The surface this nanobody covers on its target, an ester cyclase from Chitinophagaceae, is a patchwork of helices, loops and strand, with both oily and polar side chains. All structures and binding outcomes here are a model's predictions, not measurements.

Target: MDTILEKNKAIVKRFNYEVIQGKNAQAFDEIVHAQFVNHSVPAGAGNAGKDGVLQFLQLMWQVFPDLNVTINMQIAEDDLVMTYKTFQGTHKGTYMGIEPTNKSVSFSTIDIIRLNDDQAIEHWSIRDNSALWQQLTQNK

Starting nanobody: QVQLVESGGGLVQPGGRLRLSCAASGFGFNVELMQWYRQSPGTERELVAAIIIIDGSTDYGDSVKGRFTISRDNAKTTVYLEMNSLKPEDTATYYCSAQFDFYPYWGRGTQVTVSS

Predicted structure:
Amino acid sequence: MDTILEKNKAIVKRFNYEVIQGKNAQAFDEIVHAQFVNHSVPAGAGNAGKDGVLQFLQLMWQVFPDLNVTINMQIAEDDLVMTYKTFQGTHKGTYMGIEPTNKSVSFSTIDIIRLNDDQAIEHWSIRDNSALWQQLTQNK
Amino acid sequence: QVQLVESGGGLVQPGGRLRLSCAASGFGFNVELMQWYRQSPGTERELVAAIIIIDGSTDYGDSVKGRFTISRDNAKTTVYLEMNSLKPEDTATYYCSAQFDFYPYWGRGTQVTVSS
Repeated sequence: MDTILEKNKAIVKRFNYEVIQGKNAQAFDEIVHAQFVNHSVPAGAGNAGKDGVLQFLQLMWQVFPDLNVTINMQIAEDDLVMTYKTFQGTHKGTYMGIEPTNKSVSFSTIDIIRLNDDQAIEHWSIRDNSALWQQLTQNK
Repeated sequence: QVQLVESGGGLVQPGGRLRLSCAASGFGFNVELMQWYRQSPGTERELVAAIIIIDGSTDYGDSVKGRFTISRDNAKTTVYLEMNSLKPEDTATYYCSAQFDFYPYWGRGTQVTVSS
């Protein structure tokens, strides 16, 4: 068993459960590297750094105050962890121009995190935004 | 670098027509949803229309449904807004938006003025 790979998975699990779901600001500061880069943010489109991750989370918490994370699968190799996860929540805030619908929604992401010194330093993601959009706009 | 450039705005009489264009360049993967928004002075930006780029699915704000049509070109680099039966309340700056990981990216806007 490669203990570094299991440690890296555990760090990413902690981010999902304590930070994303649990809104733990101290855990966020401990896990996210000061030099963090989100490669899924296009150049010039927004804040790709550590502050941008916090801004994204704060938006998600406003939109889905009851945000829940289910980790479906994790794979780790070298300094990378891939996580396939499902978000669930109730639509309570304006999102992409859609005013609160109070609908229960579910959407999935695949996220790849590179770790350095036990901190997340790089991120790539694929998100099923179409499924979320359809759930929020269905039966209008 | 990423660019969204709107064009086609102008002054038109009530009942008139306009076609807005949004030319997108420099976008990588994760651009899945493109939208038109509008904003009048002193108001928040309002969603007008949305299109899912890969499959062409569309959605519209209630105030424009049946009058406006969003579409994309074959190369999927330009998104259009066909505006018919224009009303004075459609007067606004119209913005094209692309969504990246919940961060909206905005063009500079194009003015549409509907007045008799």

Residues are numbered sequentially along each chain, not by an antibody scheme. Every edit is to the binder, and each mutant is compared with the parent, the best design so far.

What follows from Asp59 to Gln in CDR2 and Tyr103 to His in CDR3?

Result: Computed binding goes down, and the parent stays. Asp59 forms a salt bridge with target Lys140, while Tyr103 lies against target Val41 and Phe56. Losing the charge or the larger ring could matter, but the mutant cannot be placed reliably enough to tell.

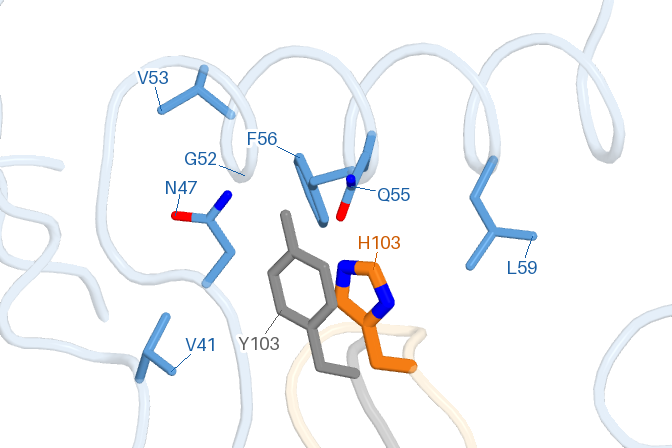
Tyr103 to His near target Val41 and Phe56, with the old side chain gray, the new one orange and target residues blue. The close-ups each come from a single predicted structure, whose polar contacts are dashed; some don't hold up in repeat predictions, and the text doesn't count them.

How does the nanobody fare with Ile52 to Leu in CDR2 and Asp101 to Gln in CDR3?

Result: Computed binding goes up, making this the parent. Leu52 moves from target Trp133 to Ser130 and Gln134. Position 101 trades a salt bridge with target Arg127 for a hydrogen bond to the Ser125 backbone, so that charge pair appears dispensable. Neither edit can claim the gain alone.

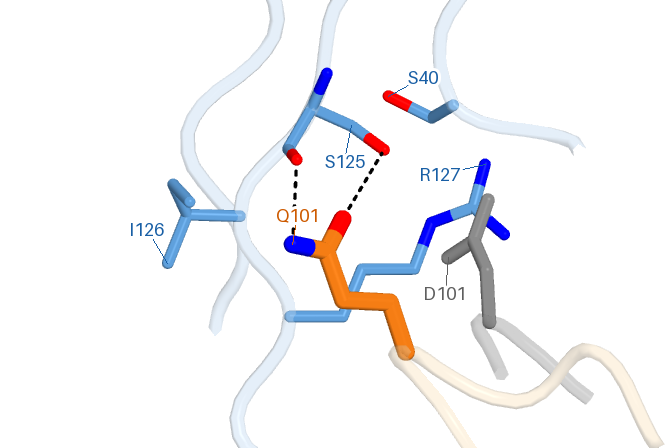
Asp101 to Gln near target Ser125 and Arg127, with the old binder laid onto the new pose.

What about Leu33 to His in CDR1 with Asp59 to Leu?

Result: Predicted binding drops, and both edits are discarded. His33 keeps target Trp133 and adds Met96, but Leu59 cannot pair with target Lys140. The binder also shifts, losing hydrogen bonds to the target's Met96 backbone. Either loss may outweigh the new packing.

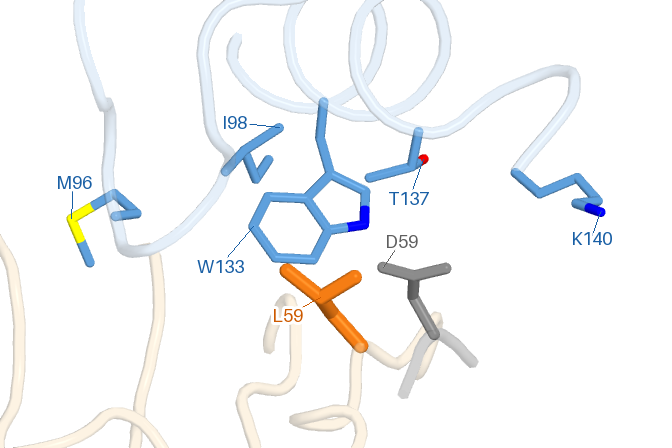
Asp59 to Leu near target Ile98, Trp133 and Lys140.

What comes of Asn30 to Phe in CDR1 and Gln99 to Ser in CDR3?

Result: Computed binding rises, and both carry forward. Position 30 has no steady contact before or after, and Ser99 only grazes target Met96, where Gln99 was packed. These contacts do not explain the gain.

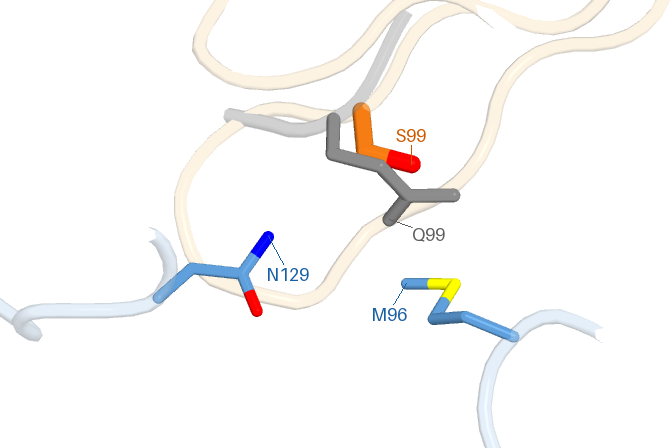
Gln99 to Ser near target Met96 and Asn129.

Suppose Leu52 to Val is joined by two CDR3 edits, Phe102 to Tyr and Tyr105 to Ile. What happens?

Result: The parent stays, as computed binding goes down. Of their target contacts, Val52 keeps only Trp133, Tyr102 only Phe56 and Arg127, and Ile105 only Ala45. The hydroxyl of Tyr102 may suit its largely oily surroundings poorly, though all three positions lose packing.

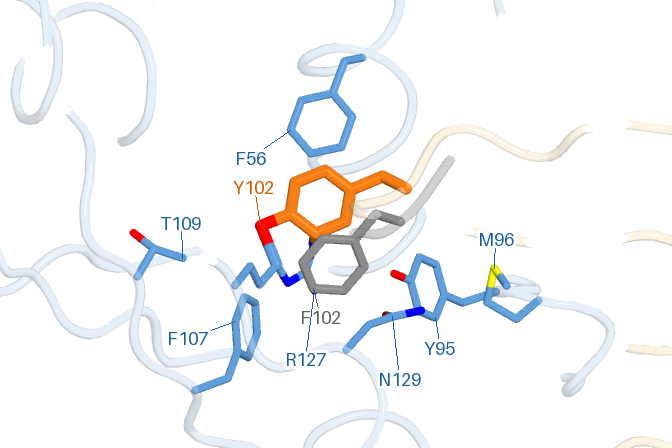
Phe102 to Tyr near target Phe56, Tyr95 and Arg127.

What is the effect of Leu33 to Ser, Ser57 to Gly in CDR2 and Phe100 to Val in CDR3?

Result: Predicted binding goes up, giving a new parent. Ser33 leaves target Trp133 and hydrogen bonds to the Met96 backbone, Gly57 brushes Trp133, and Val100 moves from target Pro42 to Val41. The smaller side chains may let the binder settle differently: it shifts, and its Phe30 now reaches target Ser40 and Val41.

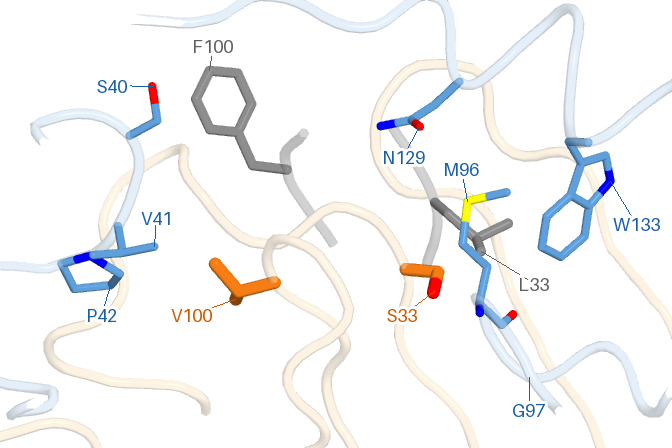
Leu33 to Ser and Phe100 to Val near target Val41, Pro42, Met96 and Trp133.

How do Leu52 to Ile and Asp55 to Ser, both in CDR2, compare?

Result: Computed binding falls sharply, and neither is kept. In the parent, Leu52 rests on target Asn129, Ser130 and Trp133, and Asp55 hydrogen bonds to Ser130. The mutant has no reliable placement, so a disrupted hold on this helix is only a possible explanation.

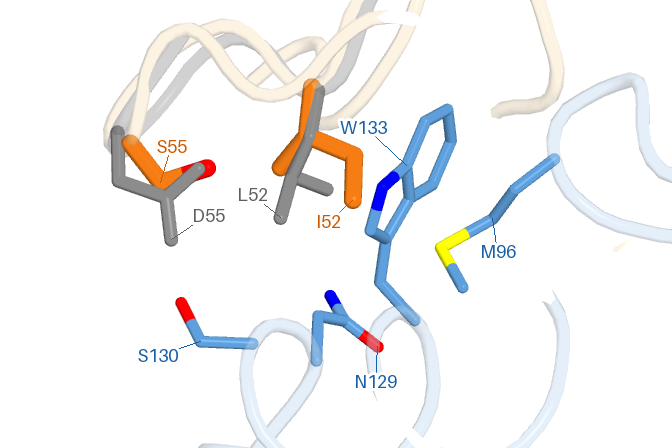
Leu52 to Ile and Asp55 to Ser near target Ser130 and Trp133, with the mutant laid onto the parent's pose.

What happens with Asp55 to Val and Phe102 to Ile?

Result: Down goes computed binding, leaving the parent in place. Val55 cannot make the hydrogen bond to target Ser130. Ile102 keeps most of the hydrophobic patch around target Phe56 and Met60 but loses Phe64, which the longer ring reaches. Either loss could be responsible.

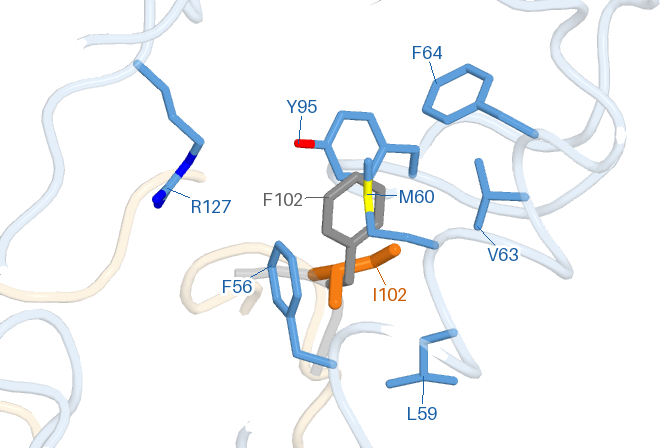
Phe102 to Ile near target Phe56, Met60, Phe64 and Tyr95.

What does Tyr103 to Val do alone?

Result: It raises computed binding and is carried forward. Tyr103 touches target Val41, Asn47, Gln55, Phe56 and Leu59 and hydrogen bonds to the Gly52 backbone. Val103 keeps just Leu59, while binder Phe27 gains target Pro42. Perhaps the bulky ring hinders seating elsewhere; more contacts at one position need not help.

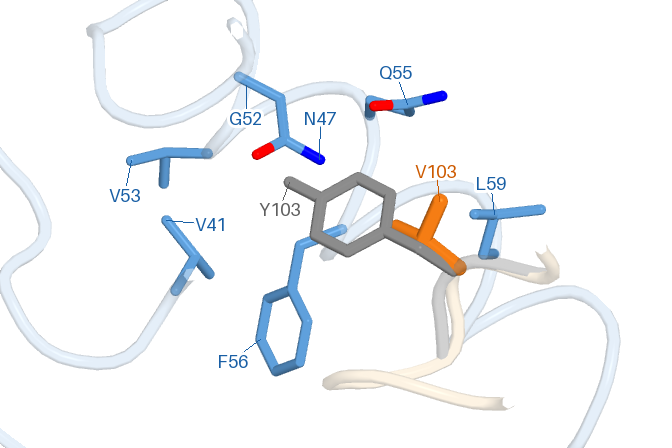
Tyr103 to Val near target Gln55, Phe56 and Leu59.

And Gln101 to Asp alone?

Result: Computed binding holds about level, so Gln stays. Gln101 hydrogen bonds to target Asn38, Ser125 and the Ser40 backbone. Asp101 gives these up for a salt bridge with target Arg127, apparently an even trade.

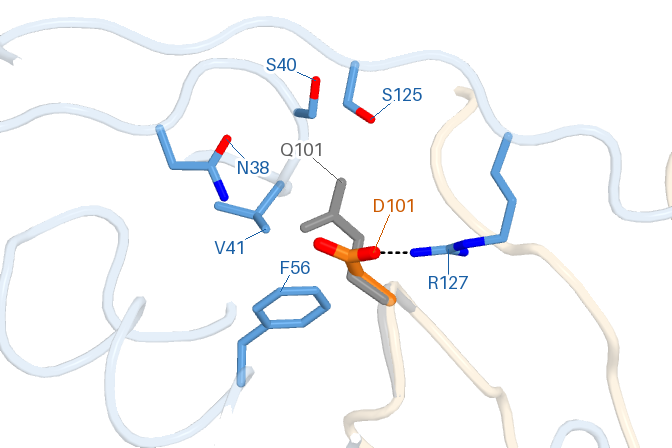
Gln101 to Asp near target Asn38, Ser40, Ser125 and Arg127.

What results from Phe27 to Ser, Phe30 to Asn and Ser33 to Arg, all in CDR1?

Result: Predicted binding plunges, and the mutant is dropped. The parent's two rings cover the target loop from His39 to Pro42, and Ser33 sits against target Met96. Removing the rings may forfeit packing and arginine may crowd the site, but no dependable pose emerges to confirm either.

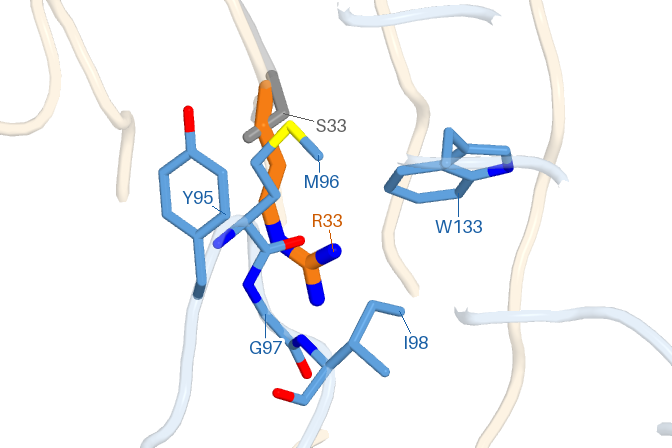
Ser33 to Arg near target Met96 and Trp133, with the mutant laid onto the parent's pose.

Where do Phe29 to Asp in CDR1 and Ser99 to Glu lead?

Result: Computed binding goes up, and this becomes the parent. Position 29 has no steady target contact either way. Ser99 hardly touches target Met96, whereas the longer Glu99 hydrogen bonds to its backbone. That bond plausibly helps, though Asp29 could contribute indirectly.

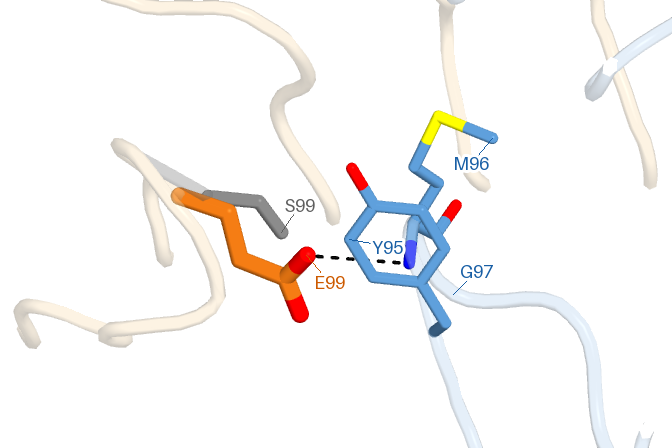
Ser99 to Glu near target Tyr95, Met96 and Gly97.

How does Gln35 to Tyr in CDR1 fare?

Result: Computed binding goes down steeply, so Gln remains. Both residues lie against target Met96 and Gly97, and Tyr35 even adds a hydrogen bond to the Met96 backbone. Binder Ser33 loses its contact with Met96, hinting at crowding, but the contacts hardly account for so large a fall.

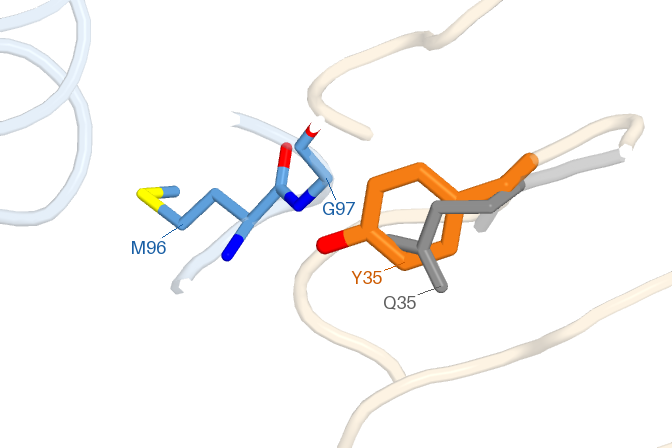
Gln35 to Tyr near target Met96 and Gly97.

What of Leu52 to Pro, Gln101 to Asp and Val103 to Tyr together?

Result: A large drop in predicted binding rules them out. Pro52 keeps target Trp133 but loses Asn129 and Ser130, Asp101 again swaps hydrogen bonds for target Arg127, and Tyr103 touches the same residues as Val103. Since Asp101 alone was neutral earlier, suspicion falls on the rigid proline and the restored ring.

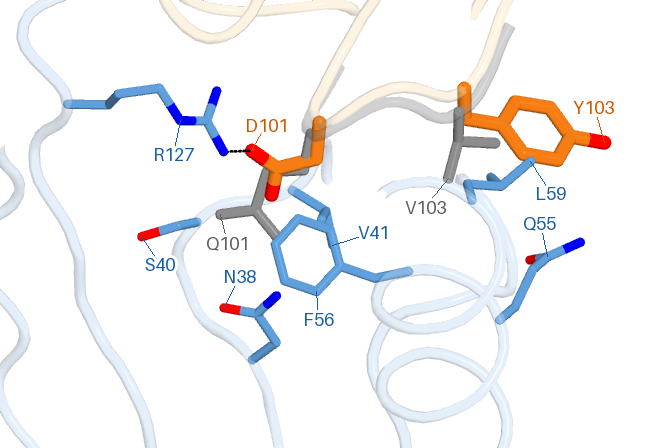
Gln101 to Asp and Val103 to Tyr near target Gln55, Leu59 and Arg127.

What follows from Phe27 to Leu, Gly57 to Ala and Val103 to Thr?

Result: Computed binding is essentially unchanged, and the parent stands. Leu27 still covers target Pro42, Ala57 meets target Trp133 more fully than glycine, and the more polar Thr103 loosens its hold on target Leu59. Small gains and losses may cancel.

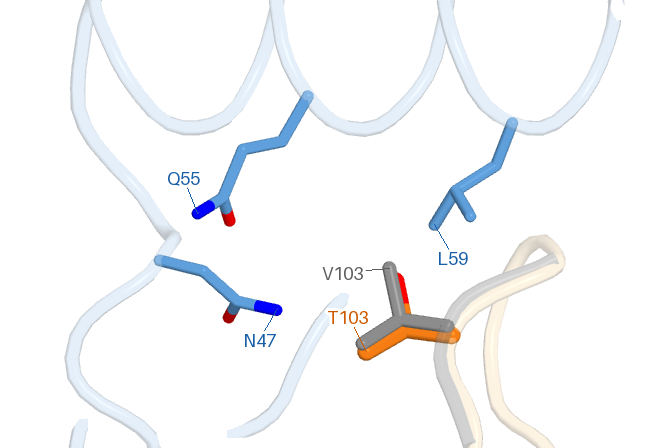
Val103 to Thr near target Asn47, Gln55 and Leu59.

What do Ile51 to Tyr and Gly57 to Leu, both in CDR2, bring?

Result: Computed binding barely moves, and neither is adopted. Position 51 only skims target Trp133 before and after. Leu57 lies against that ring, but binder Leu52 loses target Ser130, possibly offsetting the added packing.

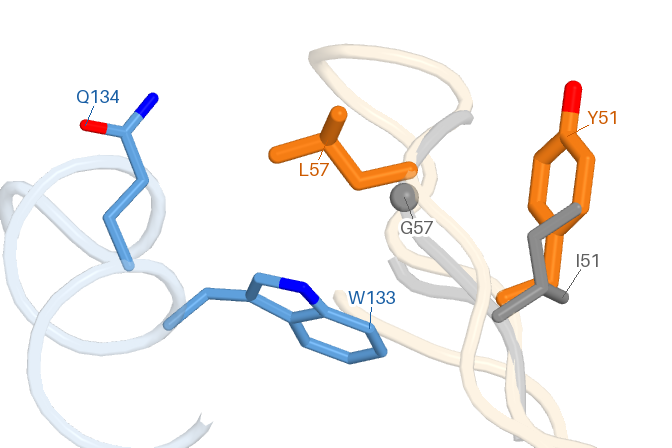
Gly57 to Leu and Ile51 to Tyr near target Trp133 and Gln134.

How do Gln35 to Glu and Gly57 to Glu turn out?

Result: Predicted binding stays about the same, as does the parent. Glu35, shaped like glutamine, keeps target Met96 and Gly97, suggesting that size matters more than charge here. Glu57 reaches target Trp133 without evident benefit.

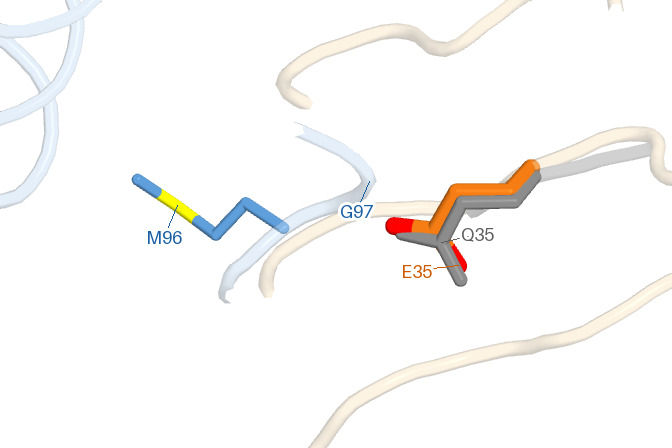
Gln35 to Glu near target Met96 and Gly97.

The best design is the mutant that introduced Asp29 and Glu99. Its computed binding is far above that of the start, and its interface is modelled with confidence.

Final nanobody: QVQLVESGGGLVQPGGRLRLSCAASGFGDFVESMQWYRQSPGTERELVAAILIIDGGTDYGDSVKGRFTISRDNAKTTVYLEMNSLKPEDTATYYCSAEVQFVPYWGRGTQVTVSS

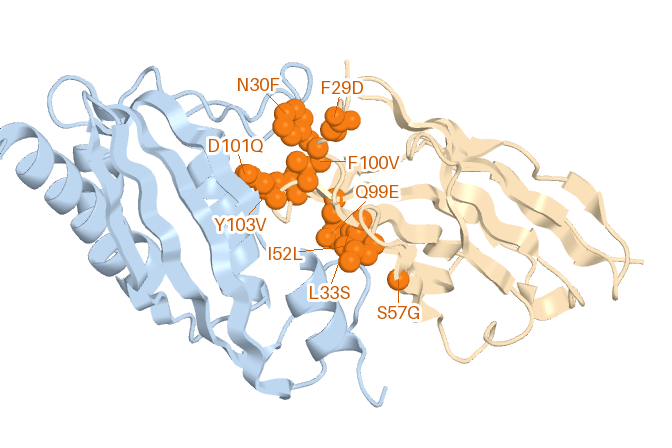
The final complex, with the target pale blue, the binder pale orange and side chains that differ from the start as orange spheres.

The predictions favor Phe102 in the target's hydrophobic patch of Phe56, Leu59, Met60, Val63, Phe64 and Tyr95, beside a compact residue such as Val103. Position 101 can be Gln, bonding to target Asn38 and Ser125, or Asp, pairing with Arg127. Hydrophobic side chains at binder positions 27, 30 and 100 cover the target loop around Val41 and Pro42.

Against target Met96 and Gly97, they favor a small Ser33, Gln or Glu at 35, and Glu99 reaching the backbone. In CDR2, they favor Leu52 against target Trp133, Asp55 bonding to Ser130 and Asp59 pairing with Lys140, while position 57 appears tolerant. Most of these preferences rest on combined edits. The clearest things to avoid, each isolated by a single edit, are tyrosine at 35 and at 103, where a bulky ring lowers predicted binding despite making extra contacts.